# Designing a nanobody against alkylmercury lyase

How can a binder grip a surface made largely of loops? On this alkylmercury lyase from Granulosicoccus sp., the site mixes flexible glycines, nonpolar side chains and a few polar or charged groups, so a partner must match both shape and chemistry. All structures and binding changes below are computed predictions, not laboratory observations.

Target sequence: MLIQLLVFEGCPMAEPARENLKEALTTCGIDTFEEIDILDSKSPEELRGWGSPTILVNGQDISGHKKGGGVSCRIYNMPGGVPDVQSIVNSLRNNAQ

Starting nanobody: EVQLVESGGGLVQPGGSLRLSCAASGRTDSIESMGWYRQAPGKGRELVAGIIVIVDLAGYADSVKGRFTISRDNAKNTLYLQMNSLRPEDTAVYYCAFNLEGEIYVDDSYVDYWGQGTLVTVSS

Predicted complex (target, then binder):
């Protein structure tokens, strides 16, 4: 199972999303994920259209969001403005099967 | 319609400090994010710092983190950038930006409102 957190440093929502992902991984007994800085020149160019923060499980956004036009820092329409811990846990468990 | 006017730029020695101001006027009640960008000579305009209004959270480019602080005063409709420990590579025209959406864009072509810019020169 491939778990990726896509962020960039100027995004205010990156740290809240990272915290929720780490909590969800702990809940599921998973100890690793890949964090990708989408502004890093070494990062795959195809990932830059996702924006920040984005959580991919096996290449799919857990919130069902699709790639956008511009690289941006976005806020999710839910409490805290990022994917909540339970939503991440549900996605991780669905992909473990 | 929103109008933005920056001020506070100038010439400063390395290690010095400046505080930039961005006075906003017009219909500012629809603004959902705001930020500072800079453009060094011969370079593209880059994001320096941004705030998403509804969560009141700030983010900073790695090159300025720990040295710059973005803040706002809602009573005065003013956005600030406190710049400390200035370096020659901080020399640029600084622009404030306001957006109708709660996104902070890296690509400056998606910004809704720009100021005219204020020049900061850090001379070694």
């Amino acid at each position: 199972m491939l778990i990726q957190l896509l962020v960039f440093e100027g995004c205010p929502m990156a740290e809240p999303a990272r915290e929720n992902l780490k909590e969800a991984l702990t809940t599921c007994g998973i100890d690793t994920f890949e964090e990708i800085d989408i502004l890093d020149s070494k990062s795959p160019e195809e990932l830059r259209g996702w924006g920040s923060p984005t959580i991919l499980v096996n290449g799919q956004d857990i919130s069902g969001h699709k790639k956008g036009g511009g690289v941006s820092c976005r806020i999710y329409n839910m409490p805290g403005g990022v994917p909540d811990v339970q939503s991440i846990v549900n996605s991780l468990r669905n992909n473990a099967q | 319609e929103v109008q933005l006017v920056e001020s506070g730029g100038g010439l400063v020695q390395p290690g010095g400090s400046l505080r930039l101001s961005c006075a906003a006027s017009g219909r500012t009640d629809s603004i959902e994010s705001m930020g500072w960008y800079r453009q060094a000579p011969g370079k593209g305009r880059e994001l320096v710092a941004g705030i998403i209004v509804i969560v009141d959270l700030a983010g900073y480019a790695d090159s300025v983190k720990g040295r710059f602080t973005i803040s706002r005063d809602n009573a005065k409709n003013t956005l600030y950038l406190q710049m400390n420990s200035l370096r020659p590579e901080d020399t640029a025209v600084y622009y404030c930006a306001f957006n109708l959406e709660g996104e902070i864009y890296v690509d400056d072509s998606y910004v809704d409102y720009w100021g005219q810019g204020t020049l900061v020169t850090v001379s070694s």

Numbering runs sequentially along each chain, without an antibody scheme. Every edit is to the nanobody, and each variant is compared with the incumbent, the best design so far. The starting design has no reliably predicted binding pose.

## V106F

Problem: What does a phenylalanine at CDR3 position 106 do?

Solution: V106F is predicted to be deleterious. Neither design has a dependable pose, so contacts cannot explain why.

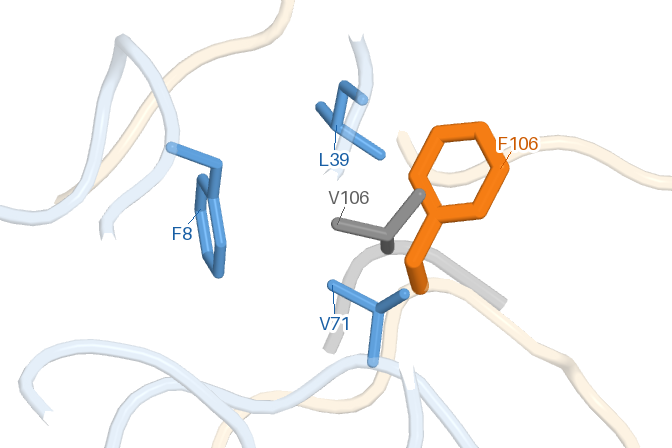
V106F near target F8, L39 and V71, with the old side chain gray, the new one orange and target residues blue. The close-ups each come from a single predicted structure, whose polar contacts are dashed; the text follows the consensus of the predictions, so the two can differ.

## G50L

Problem: How does leucine compare with glycine at CDR2 position 50?

Solution: G50L is expected to enhance affinity greatly and becomes the incumbent. A credible pose emerges, with L50 against target P12. Leucine probably gives the proline ring a nonpolar partner that glycine cannot supply.

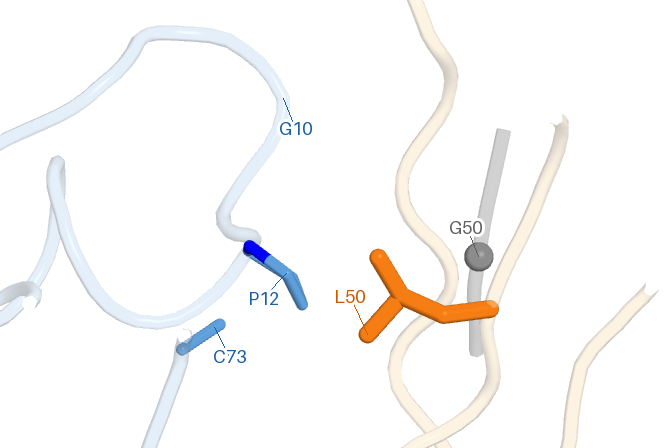
G50L near target G10, P12 and C73.

## Y105L

Problem: What follows when CDR3 tyrosine 105 becomes leucine?

Solution: Y105L scores far below the incumbent. Y105 lies against target G70, V71 and S72, whereas the variant has no clear pose. A flat ring may suit this stretch of exposed backbone better than a branched chain.

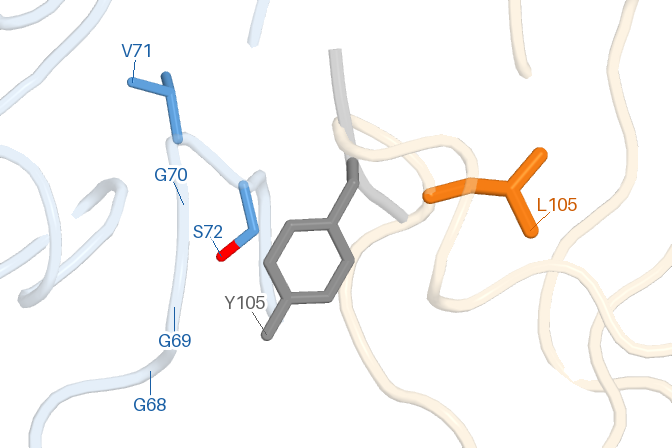
Y105L laid onto the earlier pose, near target G70, V71 and S72.

## L50R

Problem: How does arginine fare at position 50?

Solution: L50R is expected to hurt badly. The pose that holds L50 against target P12 becomes uncertain, plausibly because a long, charged side chain is costly to bury beside proline.

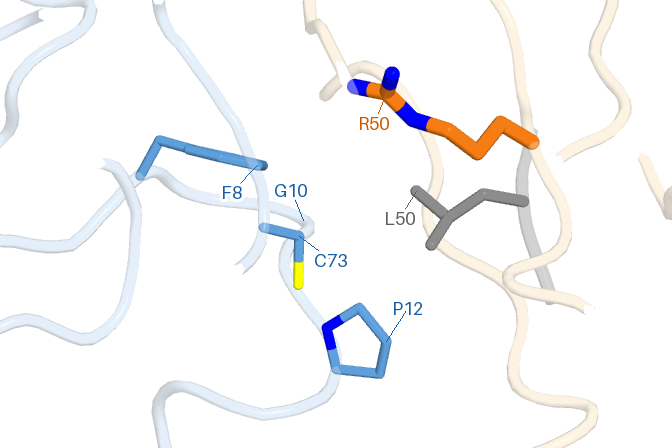
L50R near target F8, G10, P12 and C73.

## L50V

Problem: What about valine at position 50?

Solution: L50V is expected to reduce affinity. V50 still meets target P12, and binder I52 now does too, but binder L57 loses P12 and binder V55 loses target I75. The shorter side chain seems to alter how CDR2 sits.

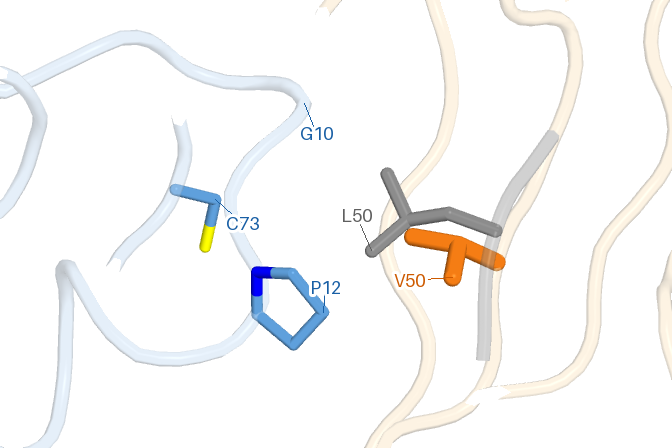
L50V near target G10, P12 and C73.

## L50I and Y105L

Problem: What does isoleucine 50 do together with leucine 105?

Solution: The pair is predicted to be strongly deleterious. With no trustworthy pose, the contacts of L50 with target P12 and Y105 with target G70–S72 are no longer supported. Y105L alone does similar damage, so little can be inferred about isoleucine.

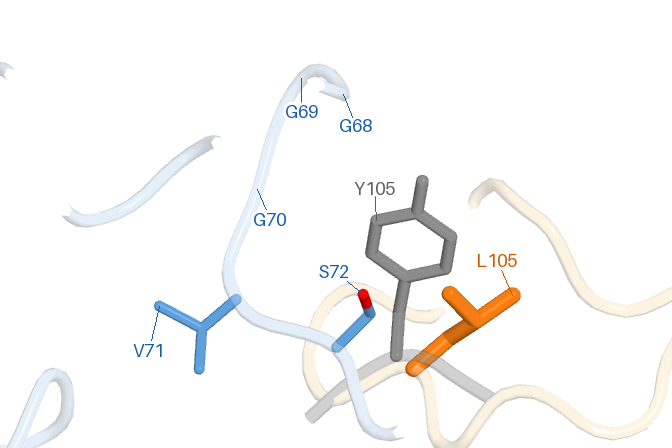
Y105L laid onto the earlier pose, near target G70, V71 and S72.

## L50F, I52M and I104V

Problem: What comes of these two CDR2 edits plus one in CDR3?

Solution: Together they are expected to help, and all three pass into the new incumbent. F50 touches target C73 as well as P12. Where I52 meets only target I75, M52 also reaches P12, M13 and C73. Position 104 keeps its backbone hydrogen bond to target C73, while binder Y105 loses target V71. Broader nonpolar packing may explain the gain, but no single edit can be credited.

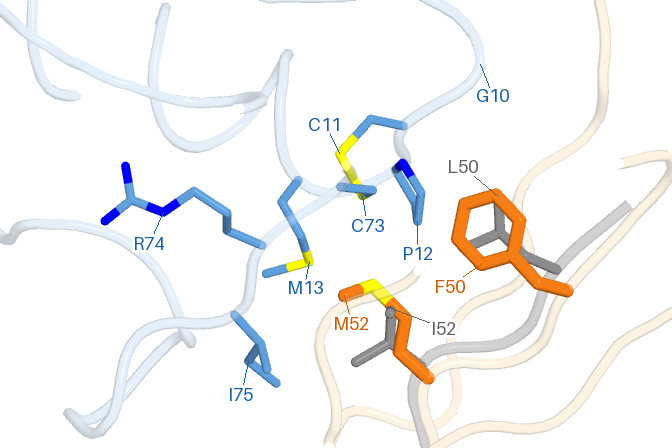
I52M and L50F near target P12, M13, C73 and I75.

## E103T

Problem: How does threonine compare with glutamate at CDR3 position 103?

Solution: E103T is expected to reduce affinity sharply. E103 hydrogen-bonds to target S72 and rests against S72 and R74; T103 keeps only the R74 contact. Binder Y105 also loses target G70, and binder V106 loses target L39. Glutamate's reach and charge probably help seat the loop.

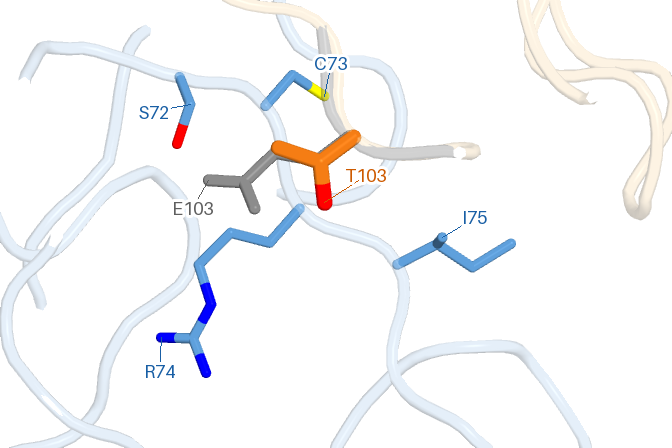
E103T near target S72, C73 and R74.

## M52L and L57Y

Problem: What happens with leucine 52 and tyrosine 57 in CDR2?

Solution: This variant scores far below the incumbent. M52 spans target P12, M13, C73 and I75, and L57 meets P12, but their replacements yield no reliable pose. Either change of shape could be responsible.

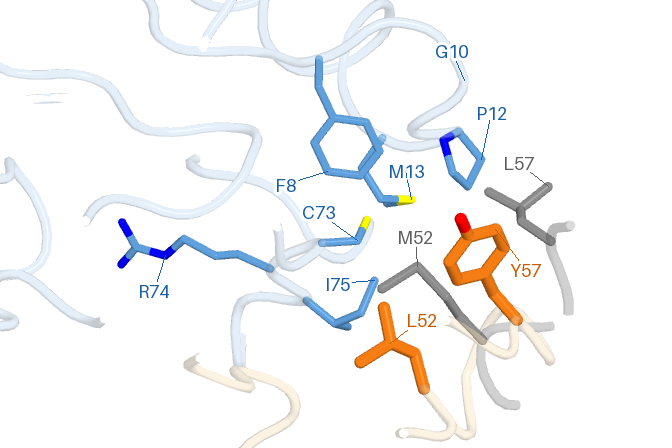
M52L and L57Y near target P12, M13, C73 and I75.

## A58G, G102D and V104E

Problem: What is the effect of a glycine in CDR2 and two acids in CDR3?

Solution: The combination is expected to hurt severely, and the pose becomes uncertain. In the incumbent, A58 grazes target P12, G102 grazes target C73 and I75, and V104 forms a backbone hydrogen bond with C73. Charges may be unwelcome beside these nonpolar residues, though the edits cannot be separated.

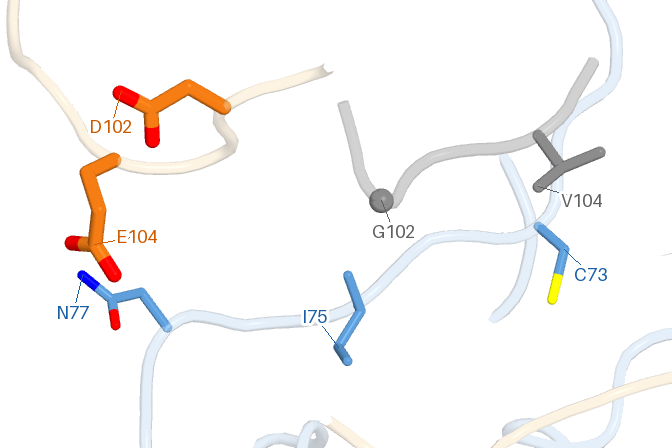
V104E and G102D laid onto the earlier pose, near target C73, I75 and N77.

## M52I and V104I

Problem: What if both positions return to isoleucine?

Solution: The double reversion is predicted to be deleterious. I52 retains target M13 and I75 but lacks methionine's contacts with P12 and C73. Position 104 keeps its backbone bond to target C73, so reduced coverage at 52 is the likelier cause.

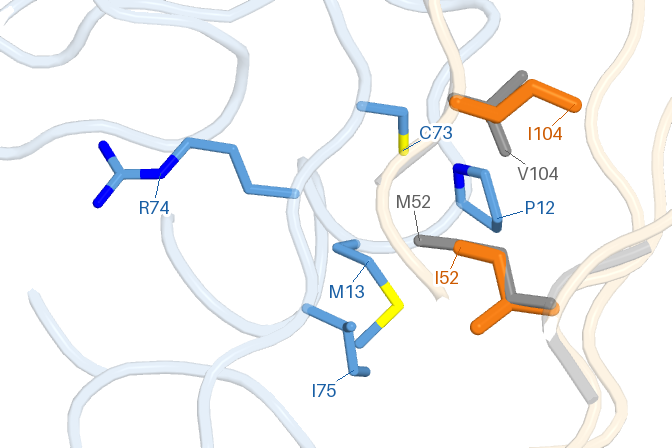
M52I and V104I near target P12, M13, C73 and I75.

## A58I and E103Y

Problem: How do larger side chains fare at 58 and 103?

Solution: They are expected to reduce affinity greatly, leaving no convincing pose. Tyrosine removes the carboxylate beside target S72 and R74, a loss that also accompanies E103T. Isoleucine might additionally crowd target P12, which A58 only brushes.

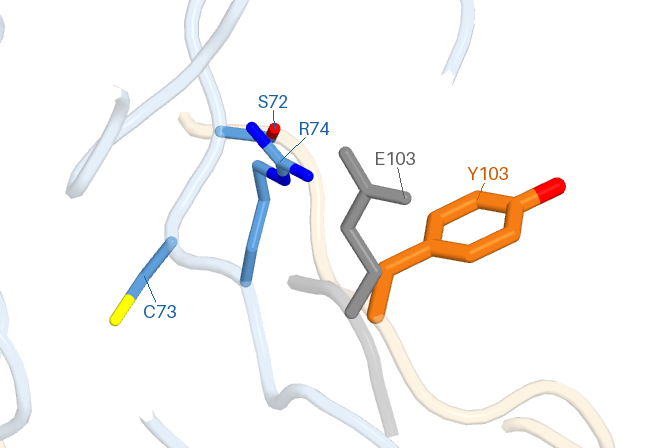
E103Y laid onto the earlier pose, near target S72, C73 and R74.

## F50L

Problem: What does restoring leucine at 50 do in this background?

Solution: F50L is predicted to be beneficial and becomes the incumbent. Both residues touch target P12 and C73, but the surroundings change. Binder G102 gains a backbone hydrogen bond to target I75, and binder E103 a salt bridge to target R74. Meanwhile binder M52 loses target P12, I54 loses its packing against target I75, and Y60 loses a backbone bond to target G10. The smaller leucine may let CDR3 settle more favorably.

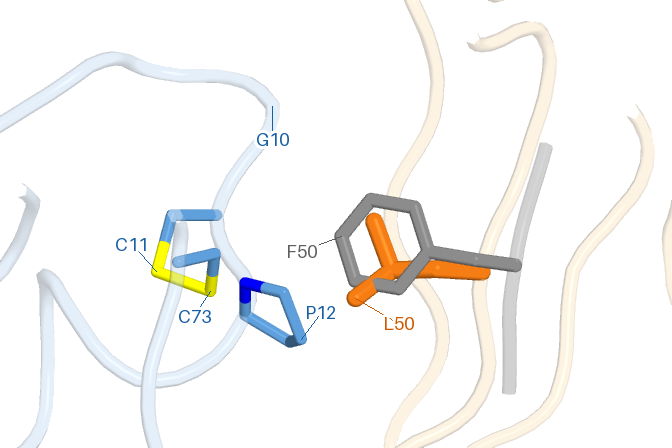
F50L near target G10, C11, P12 and C73.

## L57G and E103D

Problem: What results from shortening the side chains at 57 and 103?

Solution: The variant scores far below the incumbent and lacks a dependable pose. Glycine removes the side chain that meets target P12. Aspartate keeps the charge but may be too short to engage both target S72 and R74. Either loss could suffice.

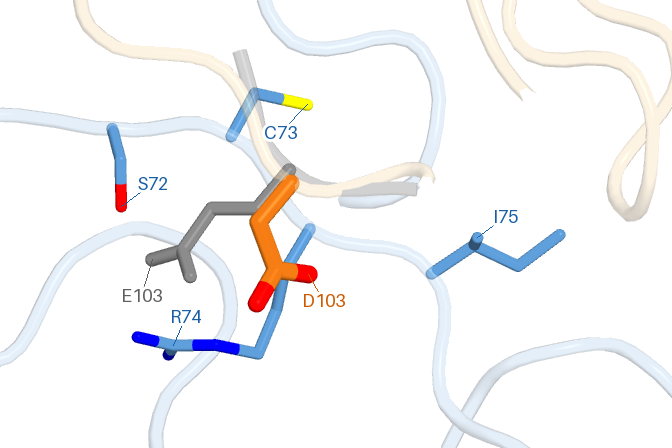
E103D laid onto the earlier pose, near target S72, C73 and R74.

## V104I

Problem: What does isoleucine at 104 do alone?

Solution: V104I is predicted to be neutral, and the incumbent keeps valine. The backbone bond to target C73 persists, although binder L50 loses contact with that cysteine. A main-chain interaction plausibly tolerates such similar side chains, which also points to position 52 as the cause of the double reversion's decline.

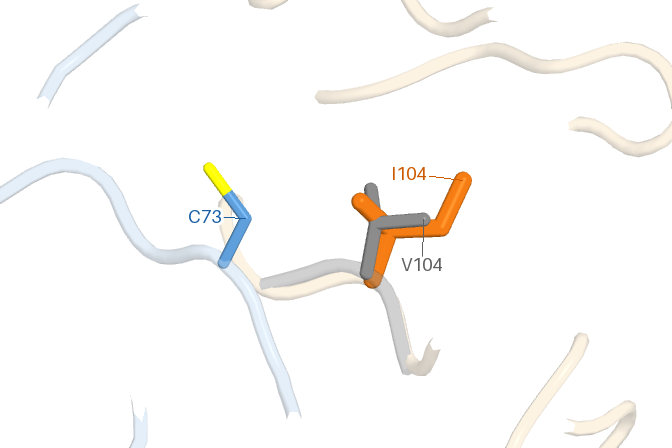
V104I near target C73.

## L57F, G59Q and Y105S

Problem: What follows from enlarging two CDR2 residues and shrinking residue 105?

Solution: These edits are expected to hurt greatly, and no clear pose remains. In the incumbent, L57 meets target P12, G59 skims target G10 and P12, and Y105 covers target G70–S72. Losing the ring is a suspect, given Y105L, but CDR2 crowding could contribute.

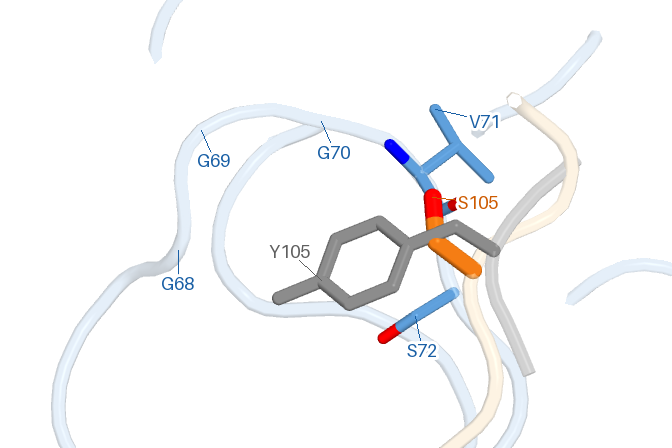
Y105S laid onto the earlier pose, near target G70, V71 and S72.

## E32I and M52F

Problem: How do isoleucine 32 in CDR1 and phenylalanine 52 fare together?

Solution: They are expected to enhance affinity, and both enter the new incumbent. E32 has no consistent target contact, while I32 brushes target I75. F52 keeps methionine's contacts with target M13, C73, R74 and I75 and adds P12. Binder L57 moves from target P12 to M13, and binder Y60 regains its backbone bond to target G10. The ring's broad coverage is a plausible cause, but neither edit is tested alone.

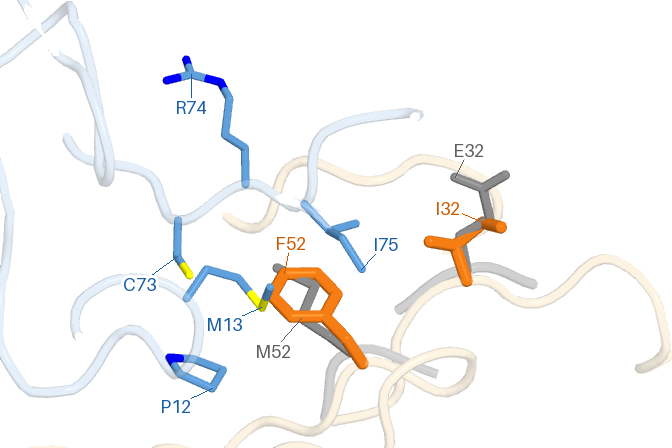
M52F and E32I near target P12, M13, C73, R74 and I75.

## I54Y and A58I

Problem: What do tyrosine 54 and isoleucine 58 do in CDR2?

Solution: The pair is predicted to be strongly deleterious, with an uncertain pose. I54 only grazes target I75, as A58 does target P12. Added bulk may clash there, but these light contacts do not settle the cause.

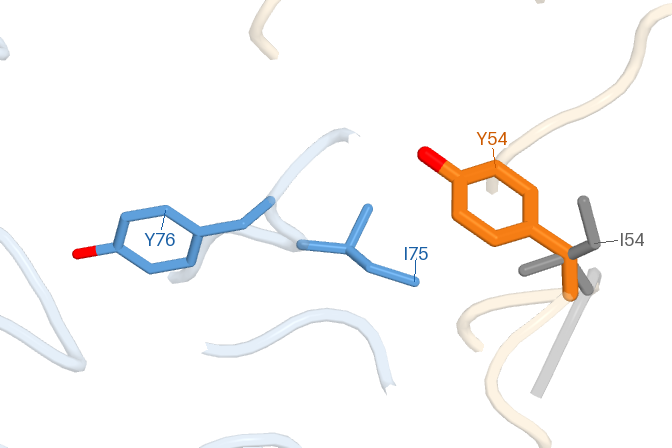
I54Y laid onto the earlier pose, near target I75 and Y76.

## What this target wants from a binder

The best design carries E32I, G50L, I52F and I104V. It scores far above the start, and its interface is predicted with confidence.

Final nanobody: EVQLVESGGGLVQPGGSLRLSCAASGRTDSIISMGWYRQAPGKGRELVALIFVIVDLAGYADSVKGRFTISRDNAKNTLYLQMNSLRPEDTAVYYCAFNLEGEVYVDDSYVDYWGQGTLVTVSS

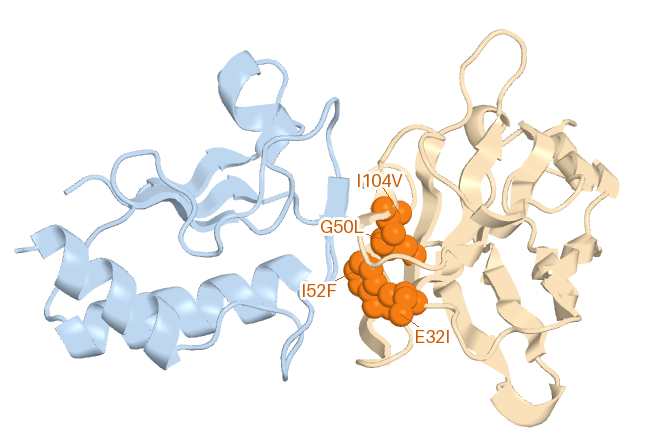
The final complex, with the target pale blue, the binder pale orange and side chains that differ from the start as orange spheres.

The predictions favor nonpolar CDR2 side chains over target P12, M13, C73 and I75: leucine at 50, a broad residue such as phenylalanine at 52, and V55 and L57 alongside. Framework Y60 adds a backbone bond to target G10.

In CDR3, they favor backbone pairing of G102, V104 and V106 with target I75, C73 and V71, respectively, with valine or isoleucine acceptable at 104. Glutamate at 103 engages target S72 and R74, tyrosine at 105 covers target G70 and S72, and V106 also rests against target F8 and L39.

The predictions argue against glycine, valine or arginine at 50, and against replacing E103 or Y105. Added bulk at 54 and 57–59 and acids at 102 and 104 also look unfavorable, though that evidence comes only from combined edits.